Engineer: The target is a DNA-binding helix-turn-helix protein: MAEIYKTDYIEIKKIMAEKEIKTIKELAEKTGINRNTLSNILNGKVQPSSDVMEKLVFSLEIPPEKAGRIFFSLILRTA

The starting antibody Fv, numbered sequentially along each chain, is: VH: QVQLVQSGAEVKKPGASVKVSCKASGYTFTDHDIHWVRQAPGQGLEWMGYIDPKNGNTKYNEKFRGKATMTSDTSASTAYMELSSLRSDDTAVYYCARSGDDSQGFDYWGQGTTVTVSS VL: DIVMTQSPSTLSASVGDRVTITCKASQDIMDDLAWYQQKPGKAPKLLISDADTLESGVPSRFSGSGSGTEFTLTISSLQPDDFATYFCQQLFGESLTFGQGTKLEIK

Backbone model:
Amino acid sequence: MAEIYKTDYIEIKKIMAEKEIKTIKELAEKTGINRNTLSNILNGKVQPSSDVMEKLVFSLEIPPEKAGRIFFSLILRTA
Amino acid sequence: QVQLVQSGAEVKKPGASVKVSCKASGYTFTDHDIHWVRQAPGQGLEWMGYIDPKNGNTKYNEKFRGKATMTSDTSASTAYMELSSLRSDDTAVYYCARSGDDSQGFDYWGQGTTVTVSS
Amino acid sequence: DIVMTQSPSTLSASVGDRVTITCKASQDIMDDLAWYQQKPGKAPKLLISDADTLESGVPSRFSGSGSGTEFTLTISSLQPDDFATYFCQQLFGESLTFGQGTKLEIK
Repeated sequence: MAEIYKTDYIEIKKIMAEKEIKTIKELAEKTGINRNTLSNILNGKVQPSSDVMEKLVFSLEIPPEKAGRIFFSLILRTA
Repeated sequence: QVQLVQSGAEVKKPGASVKVSCKASGYTFTDHDIHWVRQAPGQGLEWMGYIDPKNGNTKYNEKFRGKATMTSDTSASTAYMELSSLRSDDTAVYYCARSGDDSQGFDYWGQGTTVTVSS
Repeated sequence: DIVMTQSPSTLSASVGDRVTITCKASQDIMDDLAWYQQKPGKAPKLLISDADTLESGVPSRFSGSGSGTEFTLTISSLQPDDFATYFCQQLFGESLTFGQGTKLEIK
């Protein structure tokens, strides 16, 4: 497979803002995901594992159709 | 007992180059990025860039692009920074530091290498 | 680049005082901020990571707080060993910029 899926971390930040989650530490507490793993996802450095994706979807209440667009983008967005 | 040991002080003429080394011990060298930080006399800290020793990838502060070249030798657990076309305002202490995995702060620093550029 | 602005630039205080140093970011950096202590002729020492997490071996009189754009370092009861320059650093952006430093002088 030539393509590598990328996470739309900008959209994750928008959802965090909507839910009044202001820090990476708060997101880690809400999701149970390691703080530095989240930092690397939110900085665009790392694609989350399926377990991490599931925790994010559950904790941020991401609808399934939106989750597909967020985690399986073939185009990296930057701010 | 993580340790970063830098090469000794250098006195250079304008226009010369210098290569500073940073030898790591006490951890797996390829597990942590190595950052370089400059401190001019009486001044604050200025981030210059980093190298990922696992793959040789670098990121530079744009101010130092073309001035600094960062490399590493994984077999020697050593990072290097070369400064080219030295000017008197390149006189500074140069530090290497590693990033932590669980925190992104620079948890271990070399002792610093003083580079003096004088005519 | 994300600009980090520290205040004050110089702070004079007595042993036993509570001191606070402020760092402001030019944009939201969440909690990706570190604090360092540097003594003359020495490399910086990491005190606090993730805005509020005290590094192992750092005295508990040091604490950090803040998120987003405003951060503080507090020393609850100043000791003679705390005479140093303090730097914040943001770790969120592509360039990992430092504040300009705060020199803490003992009266």

Analyst: The structures and binding effects here are all computed, and only experiments could confirm them.

Engineer: The first round is light-chain Asp50Lys. The aspartate lies against target Arg35 and forms a salt bridge with it. What happens?

Analyst: The variant is predicted to bind worse. It has no reliable pose, but a positive lysine facing an arginine probably turns attraction into repulsion. The starting design remains the running best.

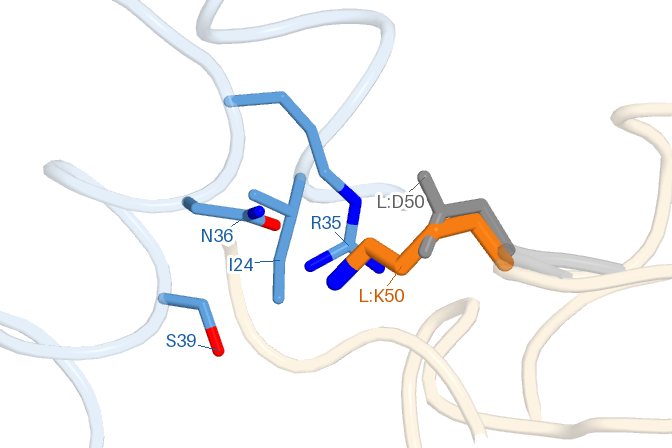
Light-chain Asp50Lys is overlaid on the earlier pose, with the old side chain gray, the new one orange, and target Ile24, Arg35, Asn36 and Ser39 blue. The close-ups each come from a single predicted structure, whose polar contacts are dashed; some don't hold up in repeat predictions, and the text doesn't count them.

Engineer: What about light-chain Thr53Asp, where the threonine has no steady target contact?

Analyst: That is favored by the calculation and becomes the running best. The aspartate forms a salt bridge with target Lys25, so the gain likely comes from complementing that positive charge.

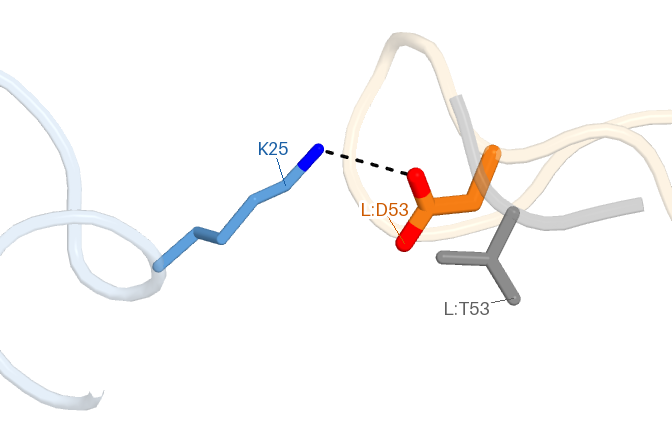
Light-chain Thr53Asp is shown with target Lys25.

Engineer: Next come heavy-chain Ser103Pro and light-chain Asp31Phe and Glu94Gly. The serine grazes target Asn36, and the glutamate target Asn43. The aspartate rests on target Thr23 and Ile24, hydrogen-bonds to the backbone of Ile24 and Lys25, and pairs with Arg35.

Analyst: This is a far poorer predicted binder, with no dependable pose. Phenylalanine cannot supply the aspartate's polar bonds, a plausible cause, though the three replacements aren't separated.

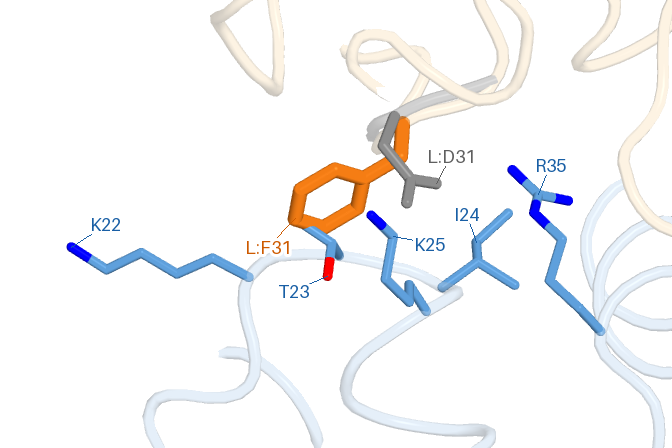
Light-chain Asp31Phe is overlaid on the earlier pose near target Thr23, Ile24, Lys25 and Arg35.

Engineer: And heavy-chain Asp52Asn, Ser103Pro and Gln104Trp? The aspartate has no steady contact, while the serine and glutamine just reach target Asn36 and Arg35, respectively.

Analyst: The calculation disfavors them. The pose is uncertain, so contacts offer no explanation, though a rigid proline or bulky tryptophan might distort heavy-chain CDR3.

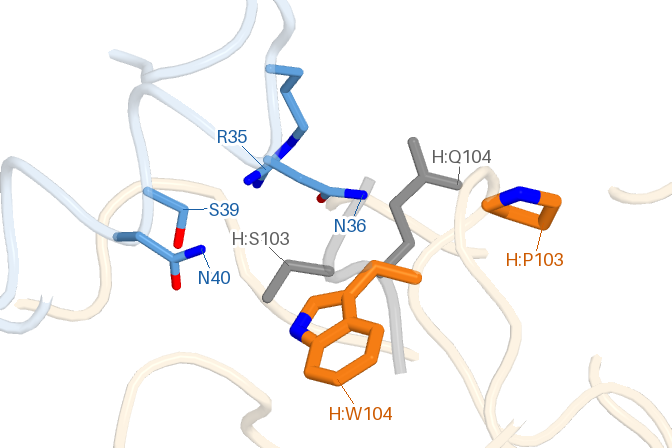
Heavy-chain Gln104Trp and Ser103Pro appear with target Arg35, Asn36, Ser39 and Asn40.

Engineer: Now take heavy-chain Asp102Val and Gln104Asp with light-chain Asp32Glu. Heavy-chain Asp102 hydrogen-bonds to target Asn34, and the glutamine skims target Arg35. Light-chain Asp32 touches target Ile24, salt-bridges to Arg35 and hydrogen-bonds to Ser39.

Analyst: That design is expected to be a much weaker binder and cannot be placed confidently. Valine gives up a hydrogen-bonding side chain, but no single replacement can be blamed.

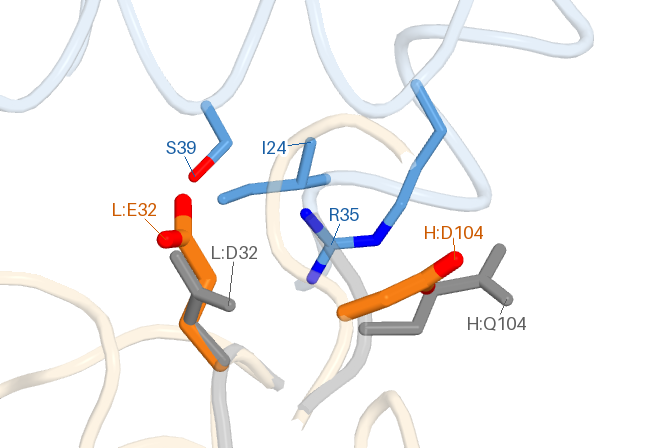
Light-chain Asp32Glu and heavy-chain Gln104Asp are overlaid on the earlier pose beside target Ile24, Arg35 and Ser39.

Engineer: How does heavy-chain Ser103Gln fare alone, given that the serine only brushes target Asn36?

Analyst: It is predicted to be damaging. Glutamine makes glancing contact with target Asn36 and Asn40, which doesn't explain the loss. The loop may simply prefer a small residue here.

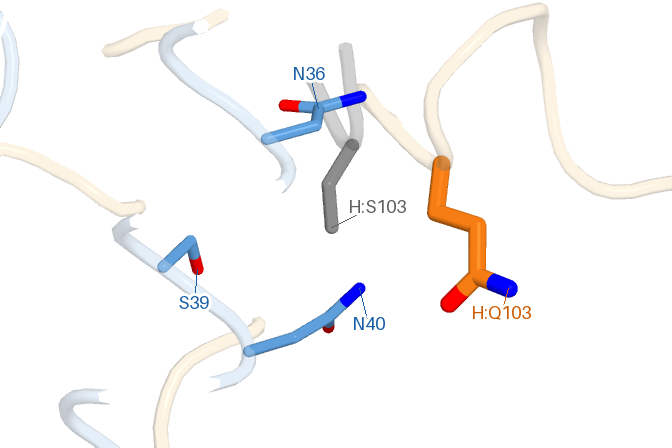
Heavy-chain Ser103Gln is drawn with target Asn36, Ser39 and Asn40.

Engineer: The next round combines heavy-chain Gln104Lys with light-chain Asp53Thr and Gly93Thr. The glutamine grazes target Arg35, the aspartate pairs with target Lys25, and the glycine just reaches target Asn43.

Analyst: The set is predicted to be advantageous and becomes the running best. The lysine lies against target Ser39 and hydrogen-bonds to it. Restored light-chain Thr53 hydrogen-bonds to target Lys25, light-chain Thr93 stays peripheral, and light-chain Asp31 gains a backbone hydrogen bond with target Arg35. Together these bonds may outweigh the lost salt bridge.

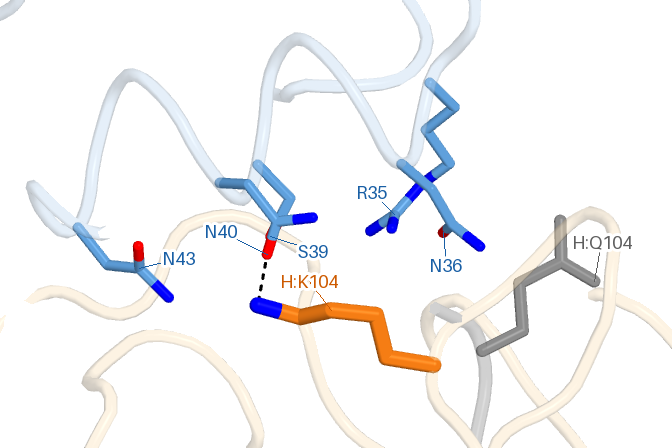
Heavy-chain Gln104Lys appears among target Arg35, Asn36, Ser39, Asn40 and Asn43.

Engineer: What of light-chain Met30Tyr, Asp32Gln and Asp50Gln? The methionine rests on target Met16, Thr23 and Ile24. Both aspartates pair with target Arg35, and the first also contacts target Ile24 and Ser39.

Analyst: Predicted binding is far worse, and no trustworthy pose emerges. Neutralizing two of the arginine's partners at once may cost too much, though the tyrosine could contribute.

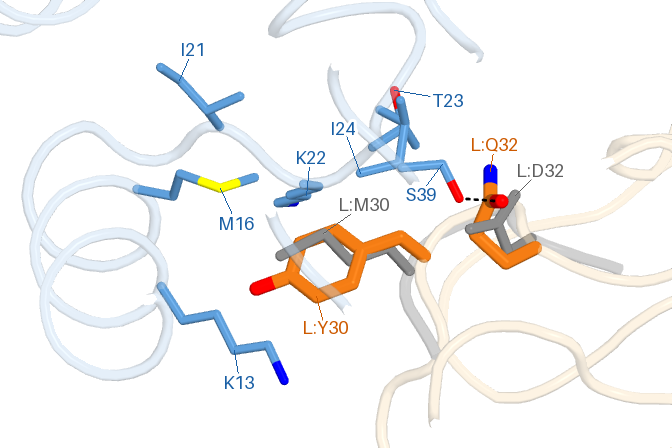
Light-chain Met30Tyr and Asp32Gln are shown near target Lys13, Met16, Thr23, Ile24 and Ser39.

Engineer: Consider light-chain Asp31Ser and Glu94Asp. The aspartate bonds to target Arg35 and the backbone of Ile24 and Lys25, while the glutamate skims target Asn43 and Lys45.

Analyst: The pair is strongly disfavored by the calculation, with no settled pose. Target Ile24 and Lys25 begin a helix, where exposed backbone amides suit a carboxylate, so neutral serine is probably a poor substitute.

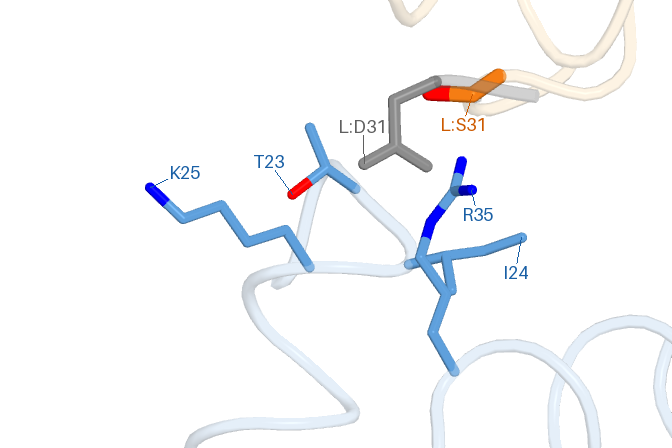
Light-chain Asp31Ser is drawn with target Thr23, Ile24, Lys25 and Arg35.

Engineer: And light-chain Asp32Glu with Phe92Met? The aspartate contacts target Ile24, Arg35 and Ser39, and the ring lies on target Lys13 and Ile24.

Analyst: This is a better predicted binder, and both replacements carry forward. Glutamate keeps all three contacts, while methionine lightly touches target Lys13, Ile24, Leu42 and Asn43. Light-chain Asp31 loses its backbone bond with target Arg35. The contacts don't explain the gain, though more flexible side chains might fit with less strain.

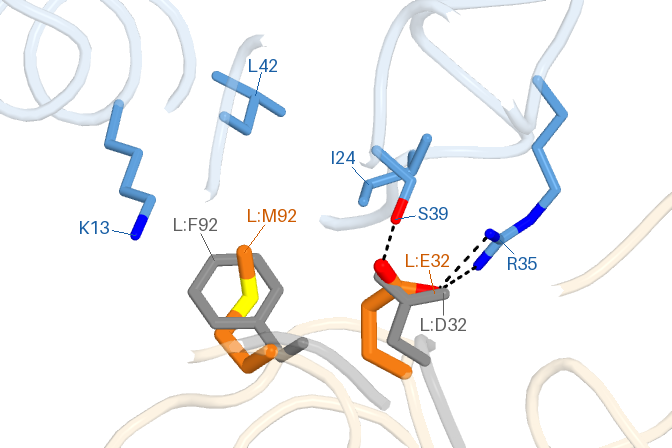
Light-chain Asp32Glu and Phe92Met appear with target Lys13, Ile24, Arg35, Ser39 and Leu42.

Engineer: Next are heavy-chain His32Asn and Gly105Ala, at positions without steady contacts, and light-chain Asp50Gln, whose aspartate salt-bridges to target Arg35.

Analyst: The result is expected to be a stronger binder and becomes the running best. Glutamine lies against target Lys25 and Arg35, making a backbone hydrogen bond with the first and a hydrogen bond with the second. Light-chain Glu94 settles against target Lys45, while light-chain Met30 leaves target Ile24. Bridging two basic residues may help, but the heavy-chain replacements could also matter by shaping their loops.

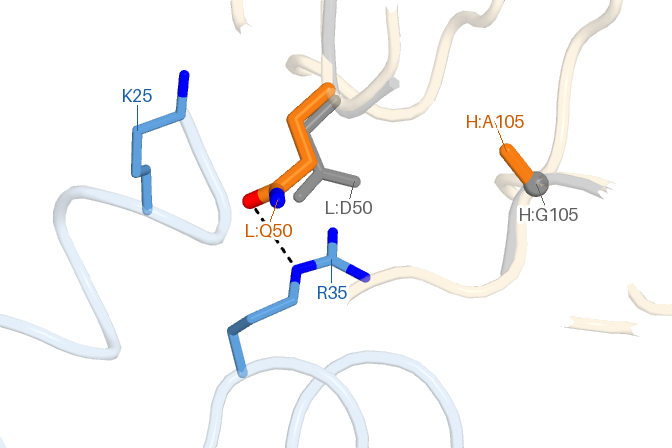
Light-chain Asp50Gln and heavy-chain Gly105Ala are shown with target Lys25 and Arg35.

Engineer: What about the light-chain reversions Glu32Asp, Gln50Asp and Met92Phe? The glutamate contacts target Ile24, Arg35 and Ser39, the glutamine spans target Lys25 and Arg35, and the methionine sits loosely around target Ile24.

Analyst: They are predicted to be very damaging. Light-chain Asp32 keeps the same partners, while light-chain Asp50 pairs with target Arg35 but loses Lys25. Phenylalanine presses on target Lys13, Ile24 and Leu42 and adds a backbone bond with Asn43. Light-chain Met30 trades target Lys13 and Lys22 for Ile24. The three replaced residues seem to matter as a group, though contacts hardly explain so large a drop.

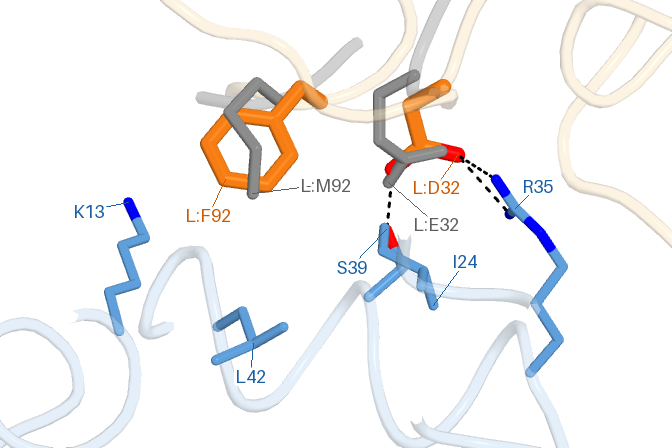
Light-chain Glu32Asp and Met92Phe are drawn beside target Lys13, Ile24, Arg35, Ser39 and Leu42.

Engineer: How about light-chain Glu32Ile alone? The glutamate touches target Ile24 and bonds to Arg35 and Ser39.

Analyst: It is predicted to bind far worse. Isoleucine keeps the nonpolar contact but loses the salt bridge and hydrogen bond. Heavy-chain Lys104 also loses its bond to target Ser39, heavy-chain Tyr50 leaves target Lys45, and light-chain Met30 leaves target Lys13. The carboxylate apparently helps position the wider interface.

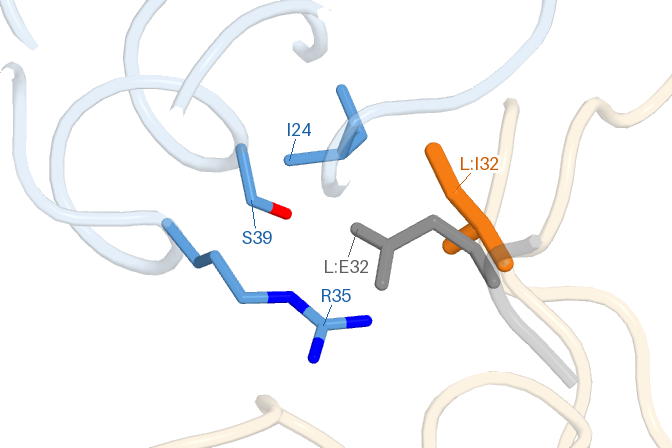
Light-chain Glu32Ile appears with target Ile24, Arg35 and Ser39.

Engineer: Now light-chain Met30Tyr and Gln50Asp. The methionine covers target Lys13, Met16, Lys22 and Thr23, and the glutamine bonds to target Lys25 and Arg35.

Analyst: The pair is predicted to be tolerated, with about no change, so the running best stays. Tyrosine covers a similar patch, exchanging target Lys22 for Ile24, and aspartate salt-bridges to target Arg35. Both may be near neutral, or their effects may cancel.

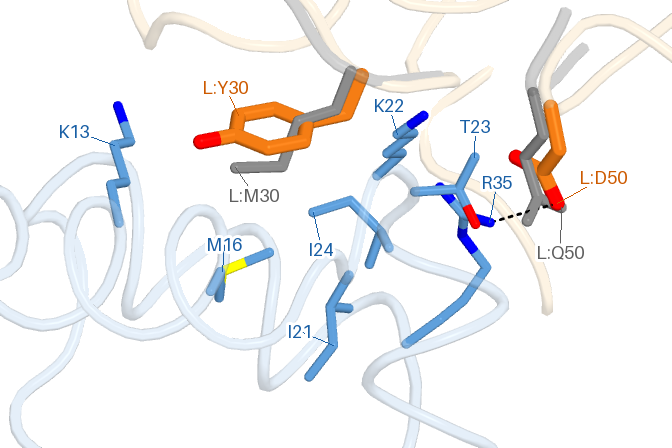
Light-chain Met30Tyr and Gln50Asp are shown with target Lys13, Met16, Thr23, Ile24 and Arg35.

Engineer: Suppose light-chain Gln50Asp comes with Asp52Gln instead. The glutamine spans target Lys25 and Arg35, and the aspartate salt-bridges to that same lysine.

Analyst: That gives a poorer predicted binder. The new aspartate pairs with target Arg35, but the new glutamine finds no steady partner. Target Lys25 loses two partners, which likely accounts for the decline.

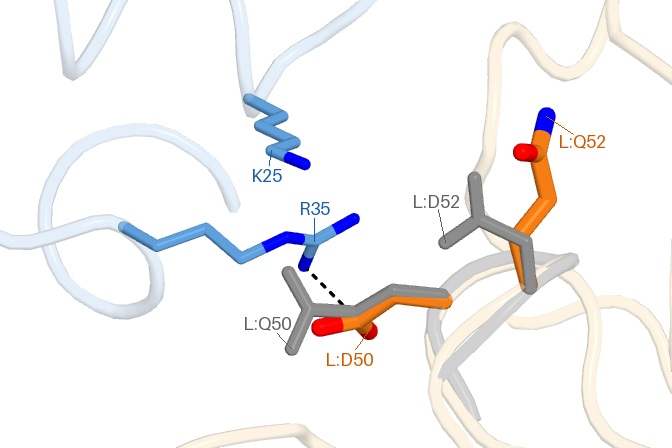
Light-chain Gln50Asp and Asp52Gln are drawn with target Lys25 and Arg35.

Engineer: What do heavy-chain Tyr50Leu and Ser103Val do? The tyrosine lies against target Lys45, and the serine brushes target Arg35 and Asn36.

Analyst: The calculation strongly disfavors them. Neither new residue holds a contact, light-chain Gln50 loses its hydrogen bond to target Arg35, and light-chain Glu94 leaves target Lys45. Removing the ring or crowding the loop with a branched valine could be responsible.

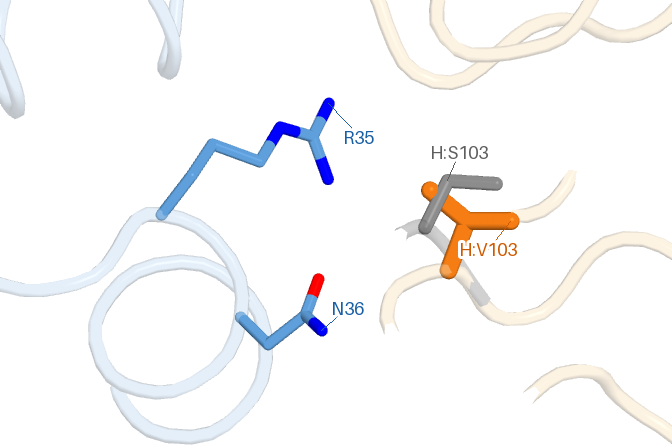
Heavy-chain Ser103Val appears near target Arg35 and Asn36.

Engineer: Take heavy-chain Lys104Gln with light-chain Met30Phe and Glu32Ile. The lysine hydrogen-bonds to target Ser39 and Asn40, the methionine covers target Lys13, Met16, Lys22 and Thr23, and the glutamate contacts target Ile24, Arg35 and Ser39.

Analyst: A much weaker binder is expected. Phenylalanine keeps the methionine's partners, but glutamine retains only target Asn40 and isoleucine only target Ile24. Light-chain Met92 gains packing against target Lys13, while light-chain Gln50 leaves target Lys25 and heavy-chain Tyr50 leaves target Lys45. Given its effect alone, the isoleucine is probably enough to explain this.

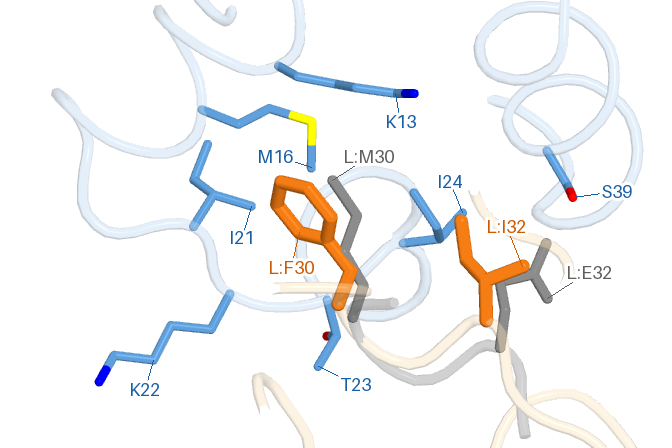
Light-chain Met30Phe and Glu32Ile are shown with target Lys13, Met16, Lys22, Thr23, Ile24 and Ser39.

Engineer: And heavy-chain Asp101Ser with light-chain Asp31Tyr and Leu91His? Heavy-chain Asp101 makes a backbone hydrogen bond with target Asn36. Light-chain Asp31 rests on target Thr23 and Ile24 and bonds to the backbone of Ile24 and Lys25, and the leucine grazes target Ser39.

Analyst: This variant is predicted to bind far worse, and its pose is unresolved. Losing the carboxylate at the helix start is again a likely cause, though the other replacements may share the blame.

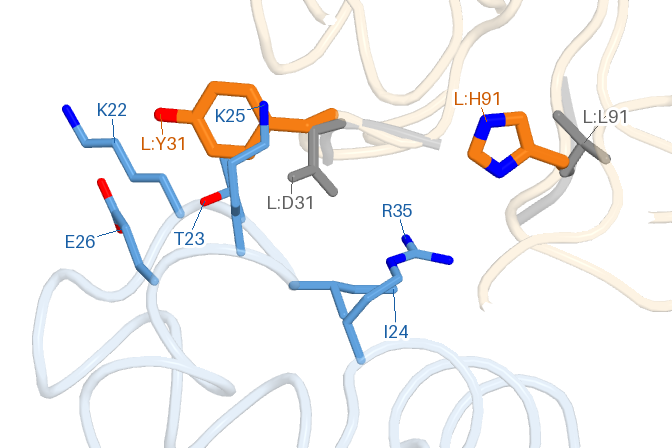
Light-chain Asp31Tyr and Leu91His are overlaid on the earlier pose near target Thr23, Ile24, Lys25 and Arg35.

Engineer: Which design comes out best overall?

Analyst: The one from round eleven, which is predicted to bind far better than the start and has a confidently modelled interface. It carries heavy-chain His32Asn, Gln104Lys and Gly105Ala, and light-chain Asp32Glu, Asp50Gln, Phe92Met and Gly93Thr.

Its sequence is: VH: QVQLVQSGAEVKKPGASVKVSCKASGYTFTDNDIHWVRQAPGQGLEWMGYIDPKNGNTKYNEKFRGKATMTSDTSASTAYMELSSLRSDDTAVYYCARSGDDSKAFDYWGQGTTVTVSS VL: DIVMTQSPSTLSASVGDRVTITCKASQDIMDELAWYQQKPGKAPKLLISQADTLESGVPSRFSGSGSGTEFTLTISSLQPDDFATYFCQQLMTESLTFGQGTKLEIK

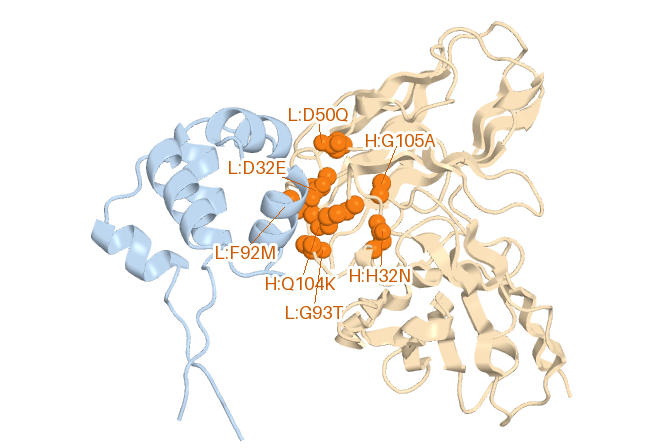
The whole final complex shows the target in pale blue and the binder in pale orange, with side chains that differ from the start as orange spheres.

Engineer: So what does this target want from a binder?

Analyst: The predictions favor acidic and polar light-chain residues around target Lys25 and Arg35. Light-chain Asp31 caps the helix at target Ile24 and Lys25, and light-chain Glu32 links target Arg35 and Ser39. Light-chain Gln50 spans both basic residues, while light-chain Asp52 pairs with the lysine. Light-chain position 30 suits a large, mostly nonpolar side chain near target Met16, with methionine retained and tyrosine apparently acceptable.

On the heavy chain, they favor Lys104 donating hydrogen bonds to target Ser39 and Asn40. Heavy-chain Tyr50 and Asp33 offer target Lys45 a ring and a negative charge, and heavy-chain Asp101 makes a backbone bond with target Asn36.

Single replacements argue against lysine at light-chain 50, a nonpolar isoleucine at light-chain 32 and a larger residue at heavy-chain 103. Combined replacements also warn against removing light-chain Asp31 or stripping target Lys25 of its partners.